Designing a minibinder for ribosomal protein bL19

The starting design is an 80-residue minibinder that lays a strand alongside a strand of its target, large ribosomal subunit protein bL19 from Ehrlichia ruminantium. All structures and binding outcomes here are computed predictions, not measurements.

Target: MSNLLKEFNEQQIKLLSNREIPKFKSGDTLRVTMKIFDSAGERIQTFEGVCIKRRNNGLHSSFTLRKISYNESIQLQVFLYSPTIESIEVVKFGKVRRAKLYYMLSLFGKSARIKERIDRSKKSS

Starting design: GEEEEIEALKEYARILAREHLKDHGEIDDGEEIIIEIKEEEHNGEKWLTVTFRAENGPIYIMYLYAKFHLKLYLLYLANQ

Backbone model:
Amino acid sequence: MSNLLKEFNEQQIKLLSNREIPKFKSGDTLRVTMKIFDSAGERIQTFEGVCIKRRNNGLHSSFTLRKISYNESIQLQVFLYSPTIESIEVVKFGKVRRAKLYYMLSLFGKSARIKERIDRSKKSS
Amino acid sequence: GEEEEIEALKEYARILAREHLKDHGEIDDGEEIIIEIKEEEHNGEKWLTVTFRAENGPIYIMYLYAKFHLKLYLLYLANQ
């Protein structure tokens, strides 16, 4: 039973992954465009915010965007493979990713040492 | 029927809301949550807008699409 469920999940992911899902992690700023239905009907909604959490769990994979609108913090919980997603775009890399990238560029020609430092660096997530 | 599907989707919404709040460290087991579920229907397809939070925590919103999330709920139940 659990092997069948795993195979079913993988099959559904393949069927639902018509669009490329960009690589992103916590800390990145994402722009998610999705189809939303409300009492006024169907509309396309774009949310832009910082990804504060990503959970990888097969077909149940999800992530949370923090949108800062007012004094309240509004969090959007998004299911990665939901068919209502029109697109996911990485607008800005998180601070940790940007710092790591700049460090690598500053040490060009020392790839082995850069690789070793990156492997030893703890990543926040 | 359709009412049974909507009630199943709402039950899943409550499970998901609690799971997400626990995952974010907003609640512990057994704590109450604040949840509001609004039903929407469009072209025969059913949707939920779910707003949820811990008592003094930030507001979370999620959208459940019956055709997708009922499948997820069935998988969730089978994996219990």

In the binder's third strand, I59 and I61 form backbone hydrogen bonds with target S73, Q75 and Q77. Its first helix brings H20, D23 and H24 to the surface around target K53, T64 and Q77. Its second helix sets F68 against target Y81, S82 and P83, and L72 against target L59 and H60. Binder E40, H42 and W47 cover target F37 to S39.

Each candidate is made from, and compared with, the working design, meaning the best so far.

Q: What comes of G30D in a loop together with I61Y in the third strand?

A: Predicted binding is about the same, so neither replacement is kept. Position 30 has no lasting contact before or after. Y61 retains the backbone bonds and still touches target I74, but loses isoleucine's contact with target L76.

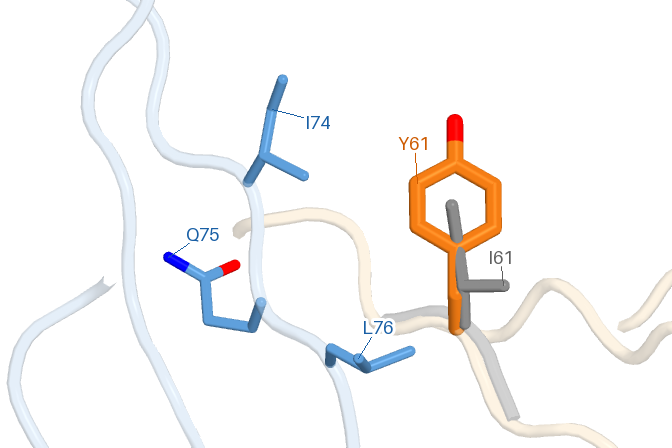
I61Y beside target I74, Q75 and L76, with the old side chain gray, the new one orange and target residues blue. Each close-up shows one of several predicted models, with close polar atoms joined by dashes; the description keeps to bonds found in a majority of the models.

Q: How does Y60F, also in the third strand, fare?

A: It is predicted to bind better and becomes the working design. Both rings rest on target T64 and Q75, so the contacts do not explain the gain. One possibility is that partly burying tyrosine's hydroxyl carries a cost that phenylalanine avoids.

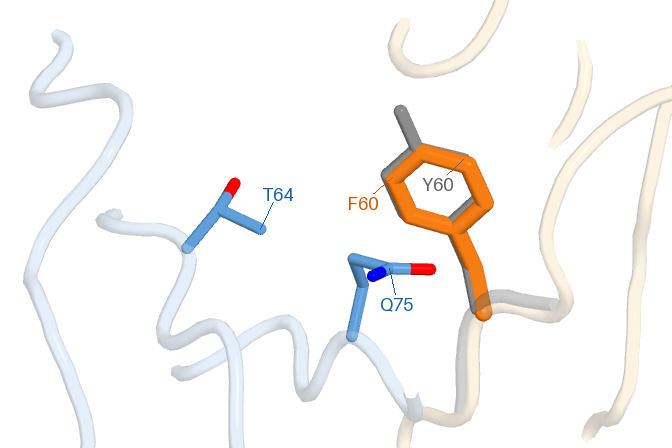
Y60F with target T64 and Q75.

Q: What does F68I do in the second helix?

A: It is predicted to diminish binding greatly and is dropped. F68 lies against target Y81, S82 and P83, whereas the isoleucine candidate cannot be placed reliably. Aromatic rings stack well on proline, and a shorter, branched side chain probably cannot cover this loop.

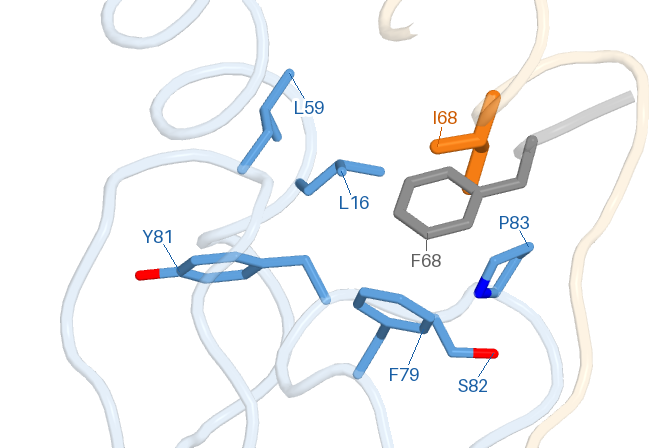
F68I with target L16, L59, F79, Y81, S82 and P83.

Q: What happens with I61H in the third strand?

A: Predicted binding hardly moves, and I61 stays. Histidine gives up the hydrophobic contacts with target I74 and L76 but preserves the backbone bonds to target Q75 and Q77. Strand pairing may therefore matter more here than side-chain packing.

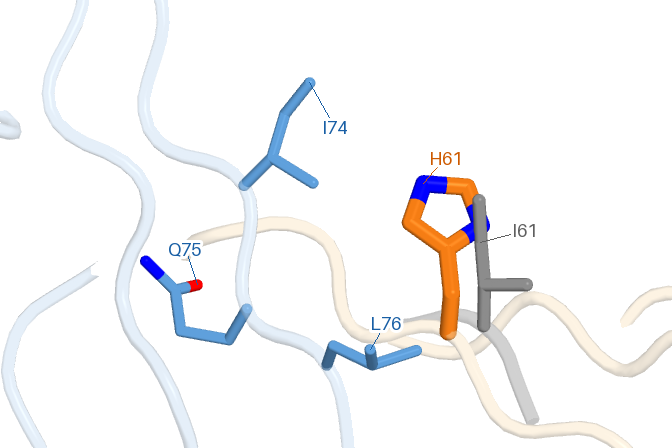
I61H with target I74, Q75 and L76.

Q: How about P58Y in a loop with L72R in the second helix?

A: This candidate is predicted to bind far worse and is discarded. Beforehand, P58 touches target Q75, while L72 sits against target L59 and H60, with a backbone hydrogen bond to the latter. No dependable arrangement emerges afterward. Arginine may suit a leucine's niche poorly, or the loop may need proline's rigidity, but the effects cannot be separated.

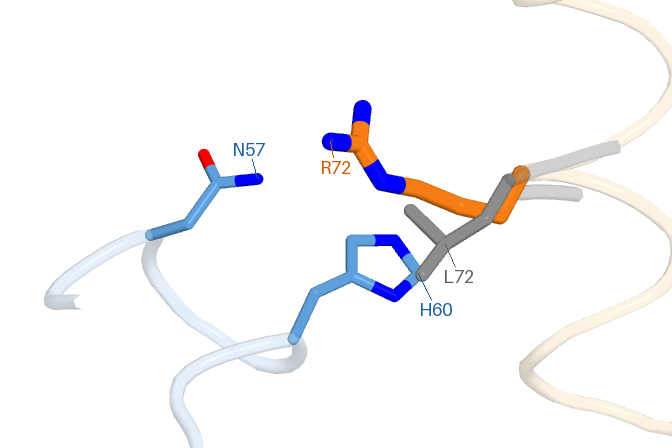
L72R with target N57 and H60, the old binder overlaid on the new pose.

Q: What does I61Y do alone?

A: It is predicted to bind worse and is not kept. Y61 maintains the strand pairing and touches target I74 and L76, but binder P58, F60 and A78 lose contact with target Q75, T64 and L5, respectively. Accommodating the larger ring may shift the binder in this candidate.

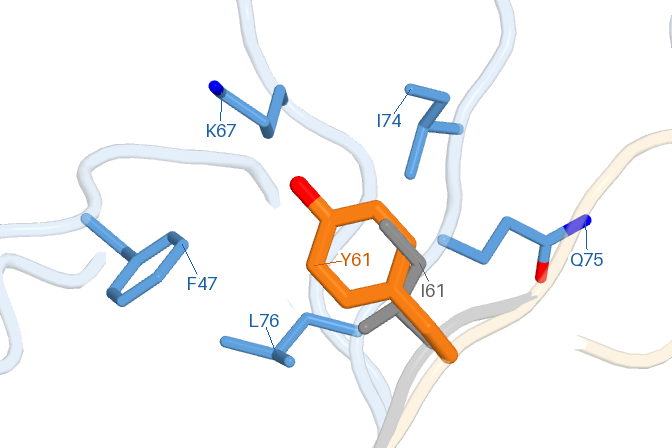
I61Y with target F47, K67, I74, Q75 and L76, the old binder overlaid on the new pose.

Q: What follows from Y12D in the first helix and N79M in the second?

A: The pair is predicted to diminish binding sharply and is dropped. Y12 only grazes target H60, as N79 does target L5, yet the new candidate's placement is uncertain. Such faint contacts do not explain the loss. Aspartate might destabilize the helix, though neither replacement is tested alone.

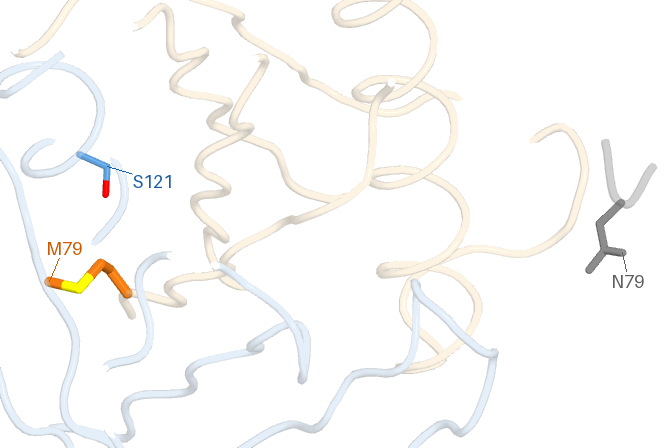
N79M with target S121, the old binder overlaid on the new pose.

Q: How do H69F and K71Y fare in the second helix?

A: Predicted binding holds level, and the working design stands. F69 meets target F79 as histidine does. Where K71 merely brushes target Q12, Y71 lies against target F8 and L59 and hydrogen-bonds to the backbone of target N9. Losses elsewhere, including binder L64's contact with target F79, may offset this.

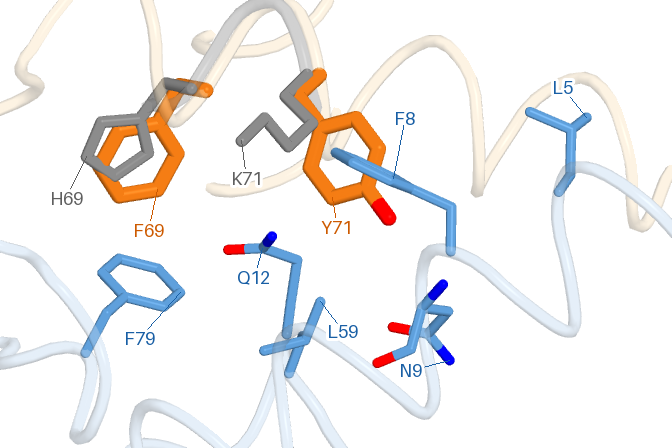
K71Y and H69F with target L5, F8, N9, Q12, L59 and F79.

Q: What is the effect of H20E in the first helix?

A: It is predicted to boost binding and joins Y60F in the working design. Glutamate preserves histidine's packing and hydrogen bond with target Q77 and adds a hydrogen bond to target T64. A flexible polar side chain plausibly reaches these partners more easily than a ring.

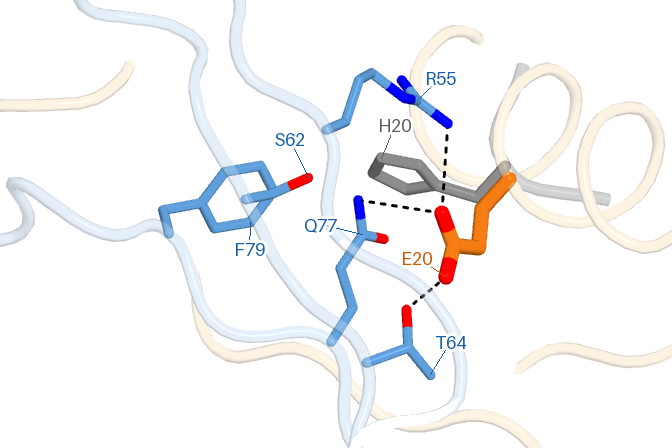
H20E with target R55, S62, T64, Q77 and F79.

Q: What about E31D in a loop with K71L in the second helix?

A: The candidate is predicted to bind about equally well and is not adopted. Neither original residue steadily touches the target, nor does D31. L71 finds a hydrophobic partner in target I13, but binder L75 leaves target F8 and binder L64 leaves target F79, perhaps an even trade.

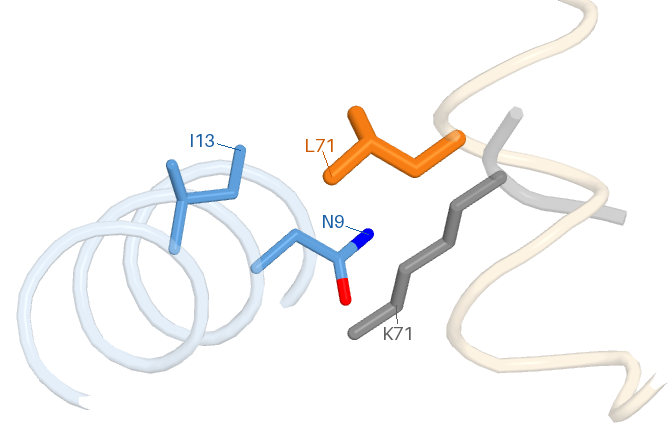
K71L with target N9 and I13.

Q: What if I61Y is paired with L75E in the second helix?

A: Predicted binding is essentially unchanged, and neither is kept. Y61 retains the backbone bonds but loses target L76. Position 75 exchanges packing on target F8 for a hydrogen bond to target H60, which also gains a bond from binder Y12 and loses its bond to binder L72. These shifts might compensate for the tyrosine.

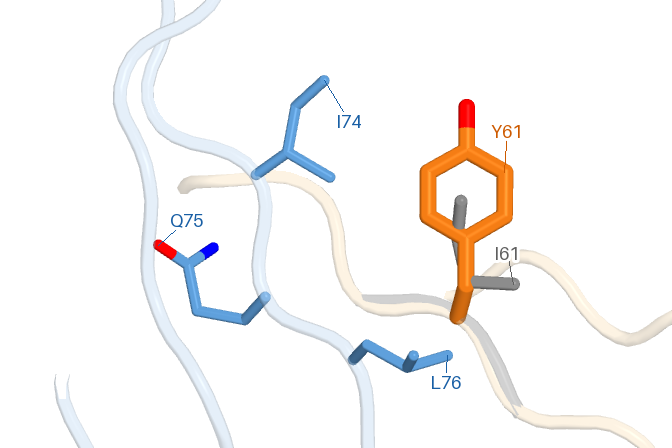
I61Y with target I74, Q75 and L76, the old binder overlaid on the new pose.

Q: How does H24D fare in the first helix?

A: It is predicted to bind worse, so H24 stays. Histidine nestles against target I52, K53 and T64 and hydrogen-bonds to the threonine. Aspartate offers only a salt bridge to target K53, and binder E20 loses its bond to target Q77. The charge pair apparently cannot make up for the ring's fit.

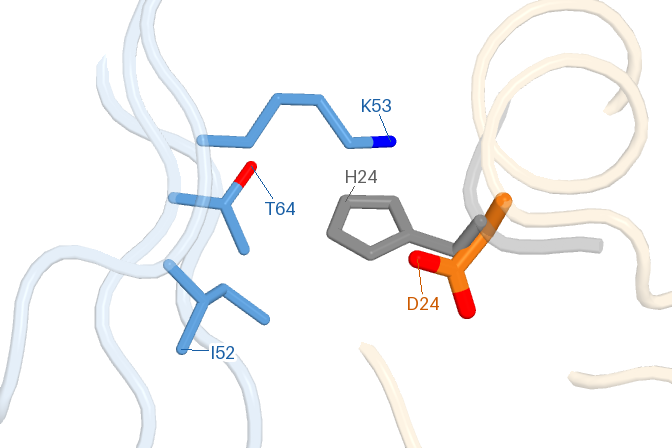
H24D with target I52, K53 and T64.

Q: What happens when E31D accompanies E40Y in the first strand?

A: The pair is predicted to boost binding slightly, and both enter the working design. E40 touches target D38 and hydrogen-bonds to the backbone of target S39. Y40 loses that bond but spreads across target F37, D38 and S39. Since position 31 still makes no steady contact, the ring is the likelier contributor, though it is not tested alone.

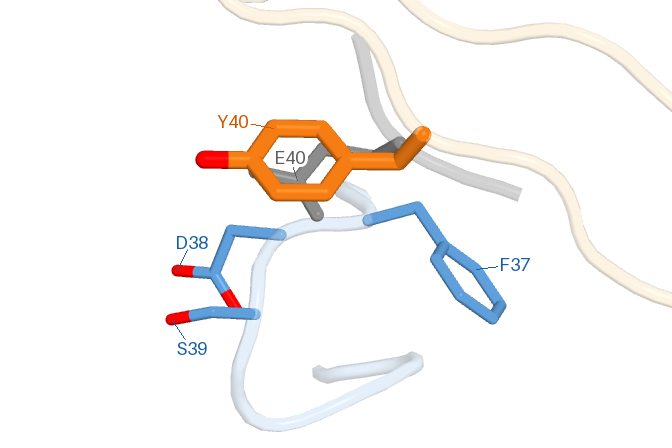
E40Y with target F37, D38 and S39, the old binder overlaid on the new pose.

Q: What do Y40I and W47Y do in the first and second strands?

A: They leave predicted binding much as it is and are not carried forward. I40 holds target F37 and D38 but misses S39, while Y47 holds target F37 but misses T84. Covering target F37 may be the main job of both positions.

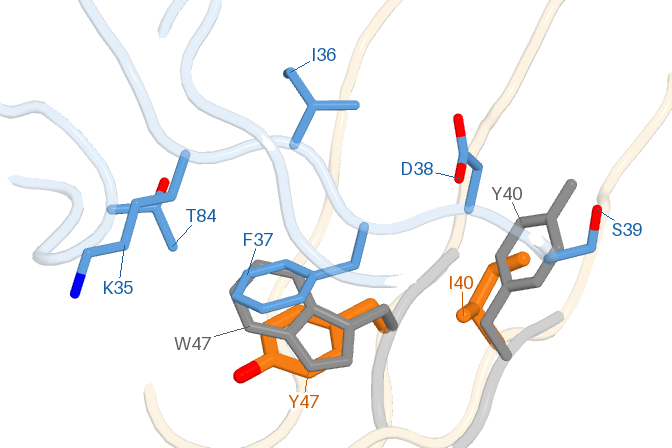
Y40I and W47Y with target K35, I36, F37, D38, S39 and T84.

Q: And Y40I with I61L in the third strand?

A: No clear change in binding is predicted, so the working design remains. I40 again touches target F37 and D38 without S39. L61 loses target I74 but keeps target L76 and the backbone bonds, consistent with the pairing tolerating modest changes in shape.

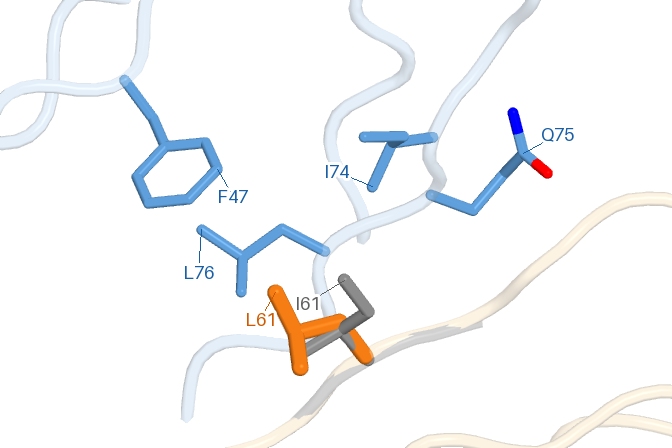
I61L with target F47, I74, Q75 and L76.

Q: What does E20K do in the first helix?

A: It is predicted to bind about as well, and E20 stays. Lysine still lies against target Q77, but hydrogen-bonds to target S62 instead of T64 and Q77. Because the reversed charge is tolerated, glutamate's earlier gain probably reflects reach and hydrogen bonding more than negative charge.

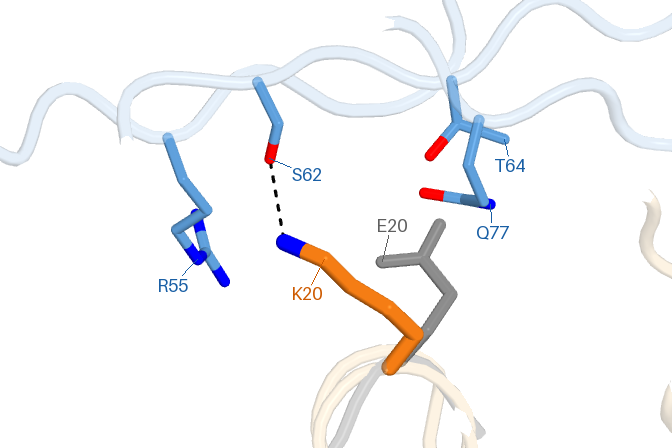
E20K with target R55, S62, T64 and Q77.

The best design overall carries H20E, E31D, E40Y and Y60F. It is predicted to bind far better than the starting design, with a confidently modelled interface.

Final design: GEEEEIEALKEYARILAREELKDHGEIDDGDEIIIEIKEYEHNGEKWLTVTFRAENGPIFIMYLYAKFHLKLYLLYLANQ

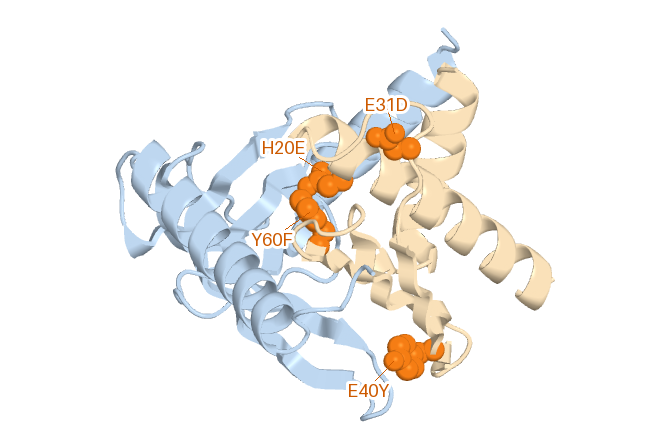
The final complex, with the target pale blue, the binder pale orange and side chains that differ from the start as orange spheres.

The predictions favor a binder whose third strand pairs with the backbone of target Q75 and Q77, with phenylalanine at binder position 60. Isoleucine suits position 61, where histidine and leucine are tolerated but tyrosine alone is unfavorable. The first helix does best with a flexible hydrogen-bonding side chain at 20 and histidine at 24, both near target T64. The second helix is best served by an aromatic ring at 68 against target Y81 to P83, while aromatic or hydrophobic side chains at 40 and 47 suit target F37.

The predictions argue against F68I, H24D and the pairs P58Y with L72R and Y12D with N79M. Added contacts from binder position 71 bring no predicted benefit in the combinations tried.